# Editing a minibinder against a DUF961 domain-containing protein

The target is a DUF961 domain-containing protein from Bacillota.

Target sequence: MELKFVVPNMEKTFGNLEYAGENEVVQRRINGRMTAVSRSYNLYSDVQRADDIIVVLPAEAGEKHFQPEQKVKLINPRITAEGYKIGTRGFTNYILLADDMLPAENK

Starting binder sequence: SNSKTLEVEIESPDDDSEEVKEFKAKLKDFKETIKGKSFKETIADLLKIVFQFPKIKVLLILNL

Predicted structure:
Amino acid sequence: MELKFVVPNMEKTFGNLEYAGENEVVQRRINGRMTAVSRSYNLYSDVQRADDIIVVLPAEAGEKHFQPEQKVKLINPRITAEGYKIGTRGFTNYILLADDMLPAENK
Amino acid sequence: SNSKTLEVEIESPDDDSEEVKEFKAKLKDFKETIKGKSFKETIADLLKIVFQFPKIKVLLILNL
């Protein structure tokens, strides 16, 4: 099954990103033990200032421990959808994915 | 700025297909509806359109 993504222009869509803390670790039971599959983090965008931004990284990117408000950049960012239903009503959330998150260079 | 912009570039195996024409028409109508929506609402609604067209790759520029 092929995943569908929308690739954002990061500068114009999100501008500068700042680390705002850990959000969630998703785990699954694999061979009888709980294994991290993904880790998500809260970010602030100086363009999308009214919305909390959550990025989801694969577990292979490791645990991220940045200082609050530290400037960060995303590697291979892309946006997909997660659908869910409440009763008969369908709902769509967006998910911001990236392969990694690194300190941004000062410029 | 008070203006919200949505720039969309597409990549498709067949730029003249009826699928691409339909997508562009839906996107034009969608752009008329984004005034007053949050970023989250705008992205979610856009994705509902984009996912109807699995062969079309979309680049997004959105400024609130």

All structures and outcomes below come from computational prediction, and none has been measured experimentally.

1. The first variant makes the edits L60V and I61P in the binder's second strand. L60 rests against target V6 and forms backbone hydrogen bonds with target V7 and N9, while I61 touches N9. The pair is predicted to be damaging, and the starting design remains the current lead. The binder can no longer be placed reliably on the target. Proline lacks a backbone NH and fits poorly in a strand, so it may disrupt the pairing between the chains, although the shorter valine could also contribute.

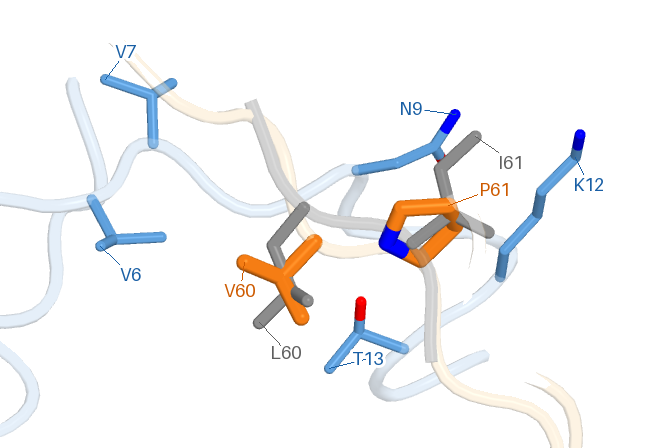
Binder edits L60V and I61P near target V6, V7, N9, K12 and T13, with old side chains in gray, new ones in orange and target residues in blue. Dashes in these pictures mark polar contacts in a single prediction; the description keeps to bonds found in a majority of the models.

2. L59W puts a large aromatic side chain in place of a strand leucine that touches target V7. The modelled interface is essentially unchanged, and the edit is not kept. Tryptophan still meets V7, while binder V58 loses contact with target V6. The extra bulk apparently finds no additional surface to cover.

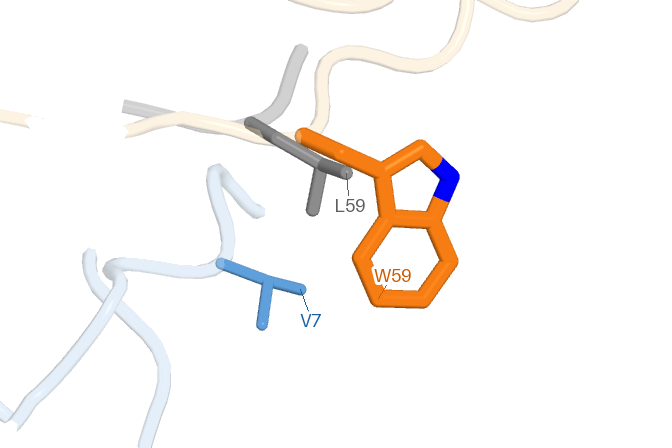
Binder edit L59W beside target V7.

3. L47S and K48Q alter the binder's second helix, where L47 lies against target V6, A81 and Y94, and K48 against target T92. The modelled interface deteriorates, so both edits are dropped. No dependable binding arrangement emerges. Replacing leucine with a small polar serine probably removes a hydrophobic anchor, but its effect cannot be separated from that of K48Q.

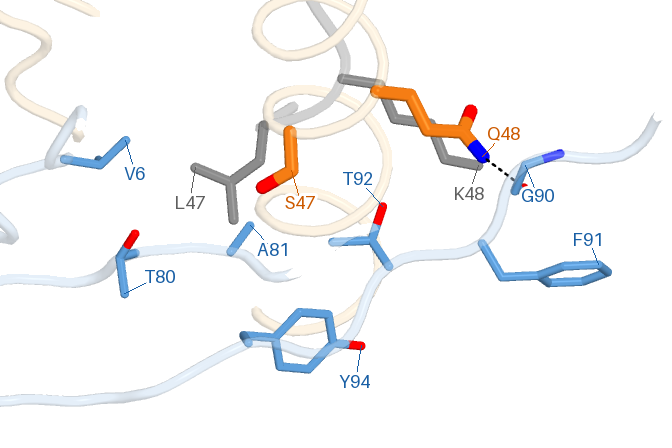
Binder edits L47S and K48Q with target V6, T80, A81, G90, F91, T92 and Y94.

4. A44R lengthens a helix residue that touches target T92, and L60F enlarges the strand leucine beside target V6. The combination is predicted to be tolerated, with no advantage to justify keeping it. R44 reaches target F91, and F60 touches V6 and V7 but lacks the leucine's backbone hydrogen bonds. Binder K40, I43 and N63 gain contacts with target D51, I79 and K12, respectively. The added packing may simply offset the lost strand pairing.

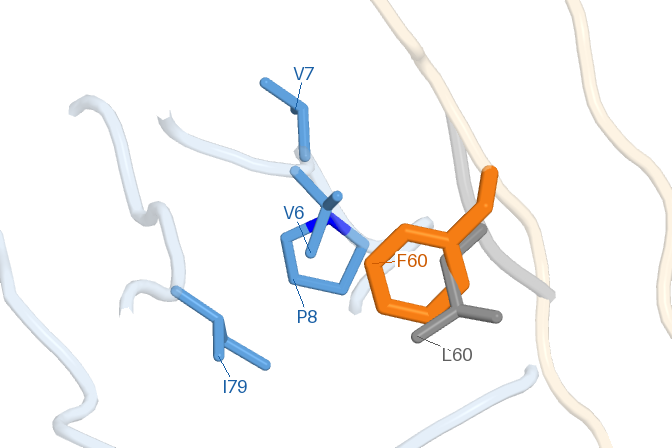
Binder edit L60F with target V6, V7, P8 and I79.

5. A44G removes the methyl group with which the binder's alanine meets target T92. Affinity is expected to stay about the same, and the starting design is retained. Glycine only grazes T92, which suggests that the alanine contact contributes little.

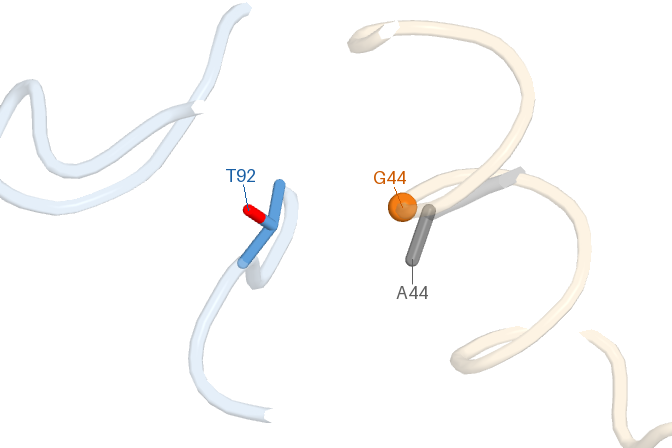
Binder edit A44G beside target T92.

6. A44I and I61F enlarge the helix residue facing target T92 and the strand residue facing target N9. The modelled interface improves, and this variant becomes the current lead. I44 spans target T92 and N93, while F61 reaches K12 as well as N9. Binder L47 exchanges its contact with target Y94 for one with T80. Both larger hydrophobic side chains plausibly cover more of the target, though neither can be credited alone.

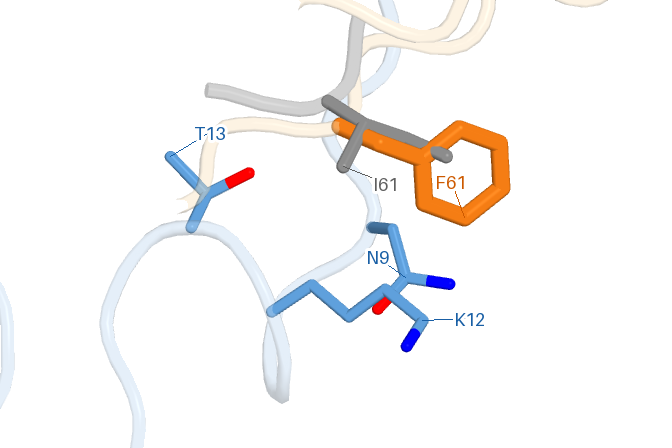
Binder edit I61F with target N9, K12 and T13.

7. L59V and L60N change adjacent strand residues. In the current lead, L59 touches target V7, and L60 makes backbone hydrogen bonds with target V7, N9 and T13. Together the edits are expected to enhance affinity, and both are carried forward. V59 has little contact with V7, and N60 hydrogen-bonds to the backbone of N9. Binder F61 now lies against target V6 and pairs with the backbone of V7, while binder L47 regains target Y94. The strand appears to have shifted, with F61 taking over the role of the original L60. A polar residue at position 60 may favor this arrangement by leaving the hydrophobic site to the ring.

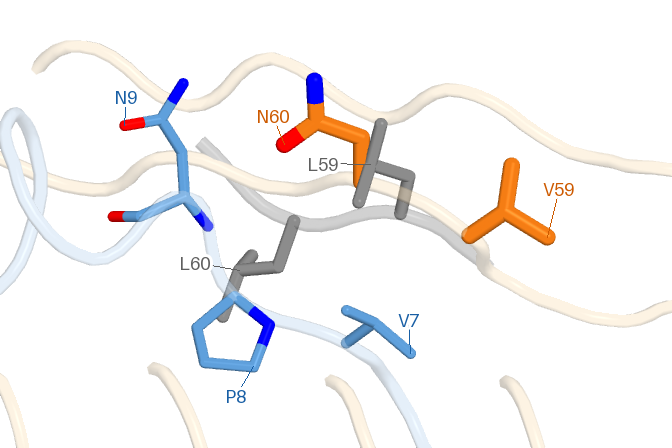
Binder edits L60N and L59V near target V7, P8 and N9, with the old binder overlaid on the new pose.

8. L62I exchanges leucine for its isomer at a strand position touching target N9 and K12. The edit is predicted to be advantageous and joins the current lead. Isoleucine keeps the same partners, while hydrogen bonds appear between binder N60 and target N9 and between binder K40 and target D51, the latter involving the backbone. Side chains branched at the beta carbon favor extended conformations, so isoleucine may steady the strand.

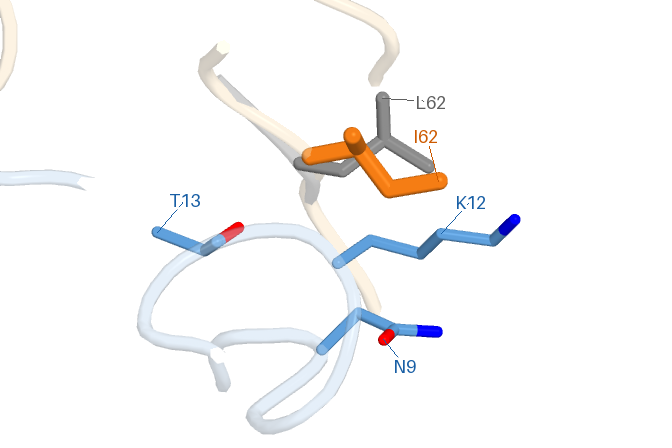
Binder edit L62I with target N9, K12 and T13.

9. I34V shortens a residue in the binder's first helix that has no consistent contact with the target. The modelled interface improves, and the valine is kept. It makes no consistent contact either, so the contacts do not explain the gain.

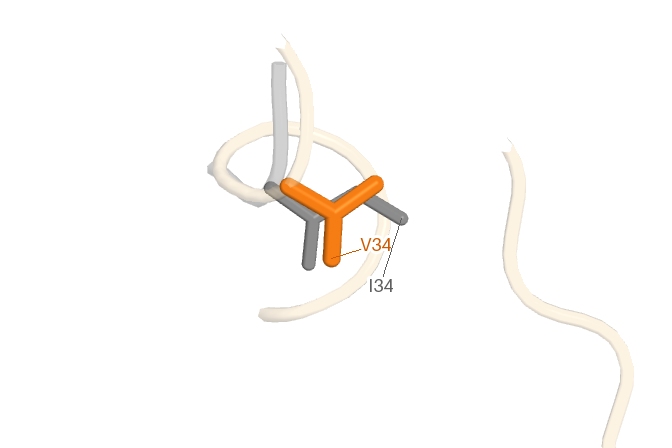
Binder edit I34V, with no target residue close enough to be drawn.

10. F51E replaces a helix phenylalanine lying against target K4 and A81, and L64Q replaces the terminal leucine beside target K12. This variant is expected to enhance affinity and becomes the current lead. E51 meets target Y84, and Q64 stays against K12. Binder F39 gains packing and a backbone hydrogen bond with target D51, and binder I44 reaches target F91. In exchange, I44 and L47 leave target Y94, and binder K48 leaves target T92. Polar side chains may suit these lysine-bearing parts of the target, although no salt bridge is seen for E51 and the two edits are not separated.

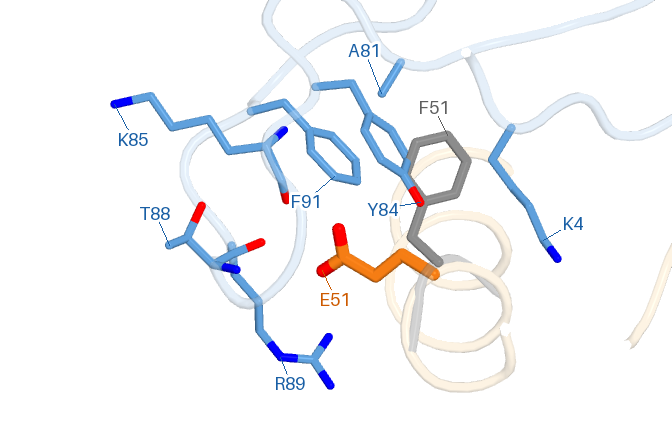
Binder edit F51E with target K4, A81, Y84, K85, T88, R89 and F91.

11. F53L changes a binder loop residue that forms a backbone hydrogen bond with target K4. Here the edit is predicted to be damaging, and F53 stays. Leucine preserves the hydrogen bond, so the contacts offer no explanation. The ring may instead help to support the binder's own loop.

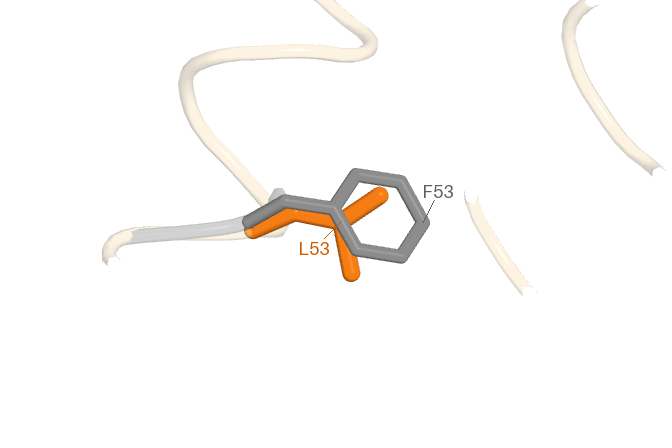
Binder edit F53L, with no target residue close enough to be drawn.

12. F61I restores the original residue at position 61. In the current lead, the phenylalanine sits against target V6, V7, P8 and I79, with backbone hydrogen bonds to V7, N9 and T13. The modelled interface deteriorates sharply, and the edit is discarded. Isoleucine keeps V6 and the backbone pairing with V7 and N9, but loses the remaining contacts. Binder F39 also gives up target D51 while gaining I79, and binder V50 leaves target V6. This single edit shows that the model depends heavily on F61, probably because its broad ring fills a hydrophobic site that isoleucine only partly occupies.

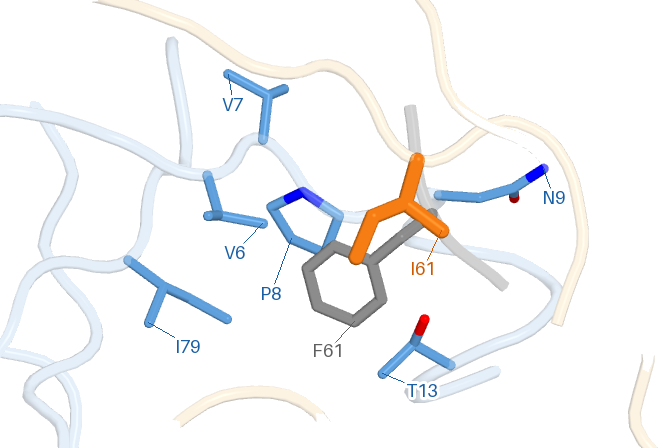
Binder edit F61I with target V6, V7, P8, N9, T13 and I79.

13. F39M and K55E affect the second helix and the loop after it. F39 contacts target T13, F14, Q48, D51 and Y94, whereas K55 only brushes target K4. The pair is expected to reduce affinity greatly, and neither edit is kept. M39 retains T13, F14 and Q48 but loses D51 and Y94, and E55 has no lasting contact. Binder L46 gains target V6, but hydrogen bonds disappear from binder K4 and N63 to target Q48 and from binder K40 to target D51. Loss of the rigid ring is the likelier cause, although the charge reversal may contribute.

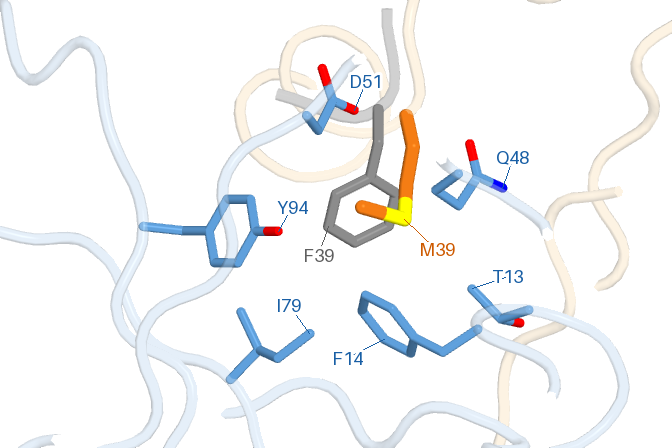
Binder edit F39M with target T13, F14, Q48, D51, I79 and Y94.

14. E51A removes the glutamate that touches target Y84, and F61I again replaces the ring lying against target V6, V7, P8 and I79. The modelled interface deteriorates, leaving the current lead in place. A51 makes no steady contact. I61 keeps the backbone hydrogen bonds and touches V6 and P8, but misses I79. Binder I44 and L47 lose target F91, while I44 regains Y94 and binder K48 regains target T92. The loss is smaller than with F61I alone, perhaps because alanine lets the helix settle differently. This variant therefore does not establish that E51 is needed.

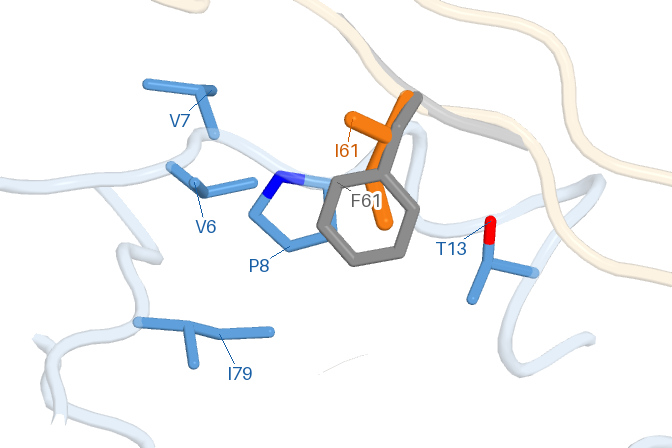
Binder edit F61I, from the variant that also carries E51A, with target V6, V7, P8, T13 and I79.

15. F61H puts a smaller, polar ring at the site formed by target V6, V7, P8 and I79. It comes with N63R, which replaces a strand residue making backbone hydrogen bonds with target T13 and Q48. The combination is predicted to be severely damaging and is set aside. H61 only skims N9 and T13, and R63 scarcely reaches target K12. Binder N60 takes up backbone pairing with V7, while binder F39 loses target D51 and binder K4 loses target Q48. Histidine is probably too polar for the site, and arginine may be unfavorable beside the positively charged K12.

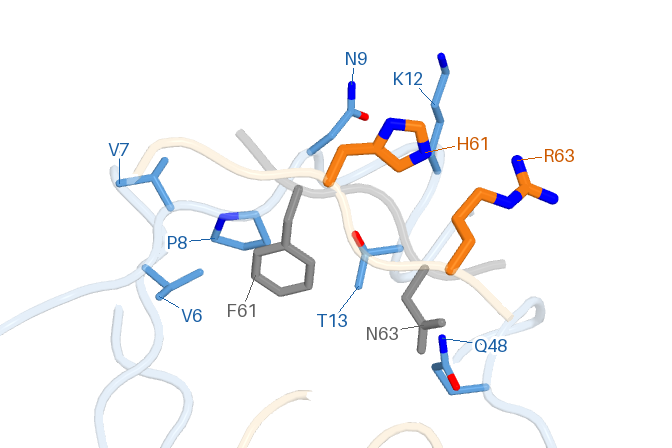
Binder edits F61H and N63R with target V6, V7, P8, N9, K12, T13 and Q48.

16. K48F and I62Y introduce aromatic rings at a helix position touching target R89 and F91 and a strand position touching target N9 and K12. A large reduction in affinity is expected, so the current lead is retained. Both residues keep their partners, F48 adds target G90, and binder L47 gains target I79. However, binder I44 loses target T92, and binder Q64 loses target K12. The rings may displace their neighbors, but the contacts alone hardly account for so large a decline.

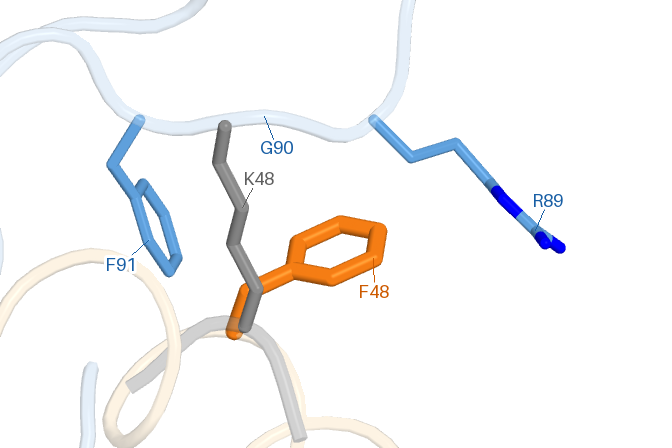
Binder edit K48F with target R89, G90 and F91.

The best design overall is variant 10, which carries I34V, A44I, F51E, L59V, L60N, I61F, L62I and L64Q. Its interface is predicted with confidence and is far better in the model than that of the starting design.

Final binder sequence: SNSKTLEVEIESPDDDSEEVKEFKAKLKDFKETVKGKSFKETIIDLLKIVEQFPKIKVVNFINQ

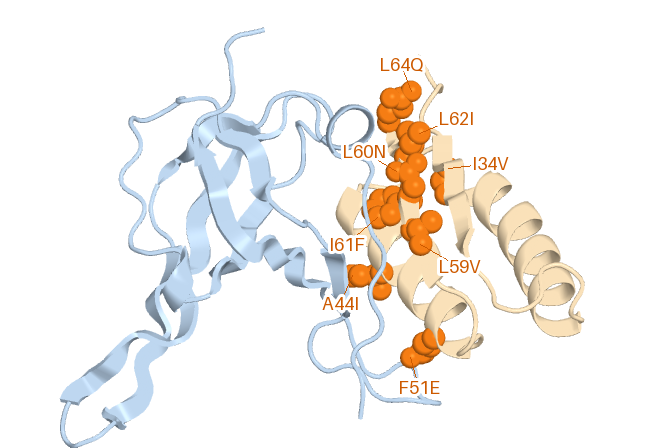
The final complex, with the target in pale blue, the binder in pale orange and side chains that differ from the start as orange spheres.

Against this target, the predictions favor a binder strand that pairs with the backbone of target V7 and N9 and sets a large hydrophobic ring, F61, against target V6, V7, P8 and I79. Around that ring, they favor a polar N60 that hydrogen-bonds to target N9 and a branched I62 beside target N9 and K12.

The binder's second helix supplies the other main surface. F39 lies against target T13, F14 and Y94, I44 against F91, T92 and N93, and L47 against V6, T80, A81 and F91. The predictions favor an aromatic residue at position 39 and sizeable aliphatic residues at 44 and 47, though this evidence comes from paired edits. Polar residues at binder positions 51 and 64 are favored together, and V34 and F53 are preferred for reasons the contacts do not reveal.

The predictions argue against proline in the pairing strand, a smaller or polar replacement for F61, serine at 47 with glutamine at 48, and aromatic rings at 48 and 62 together.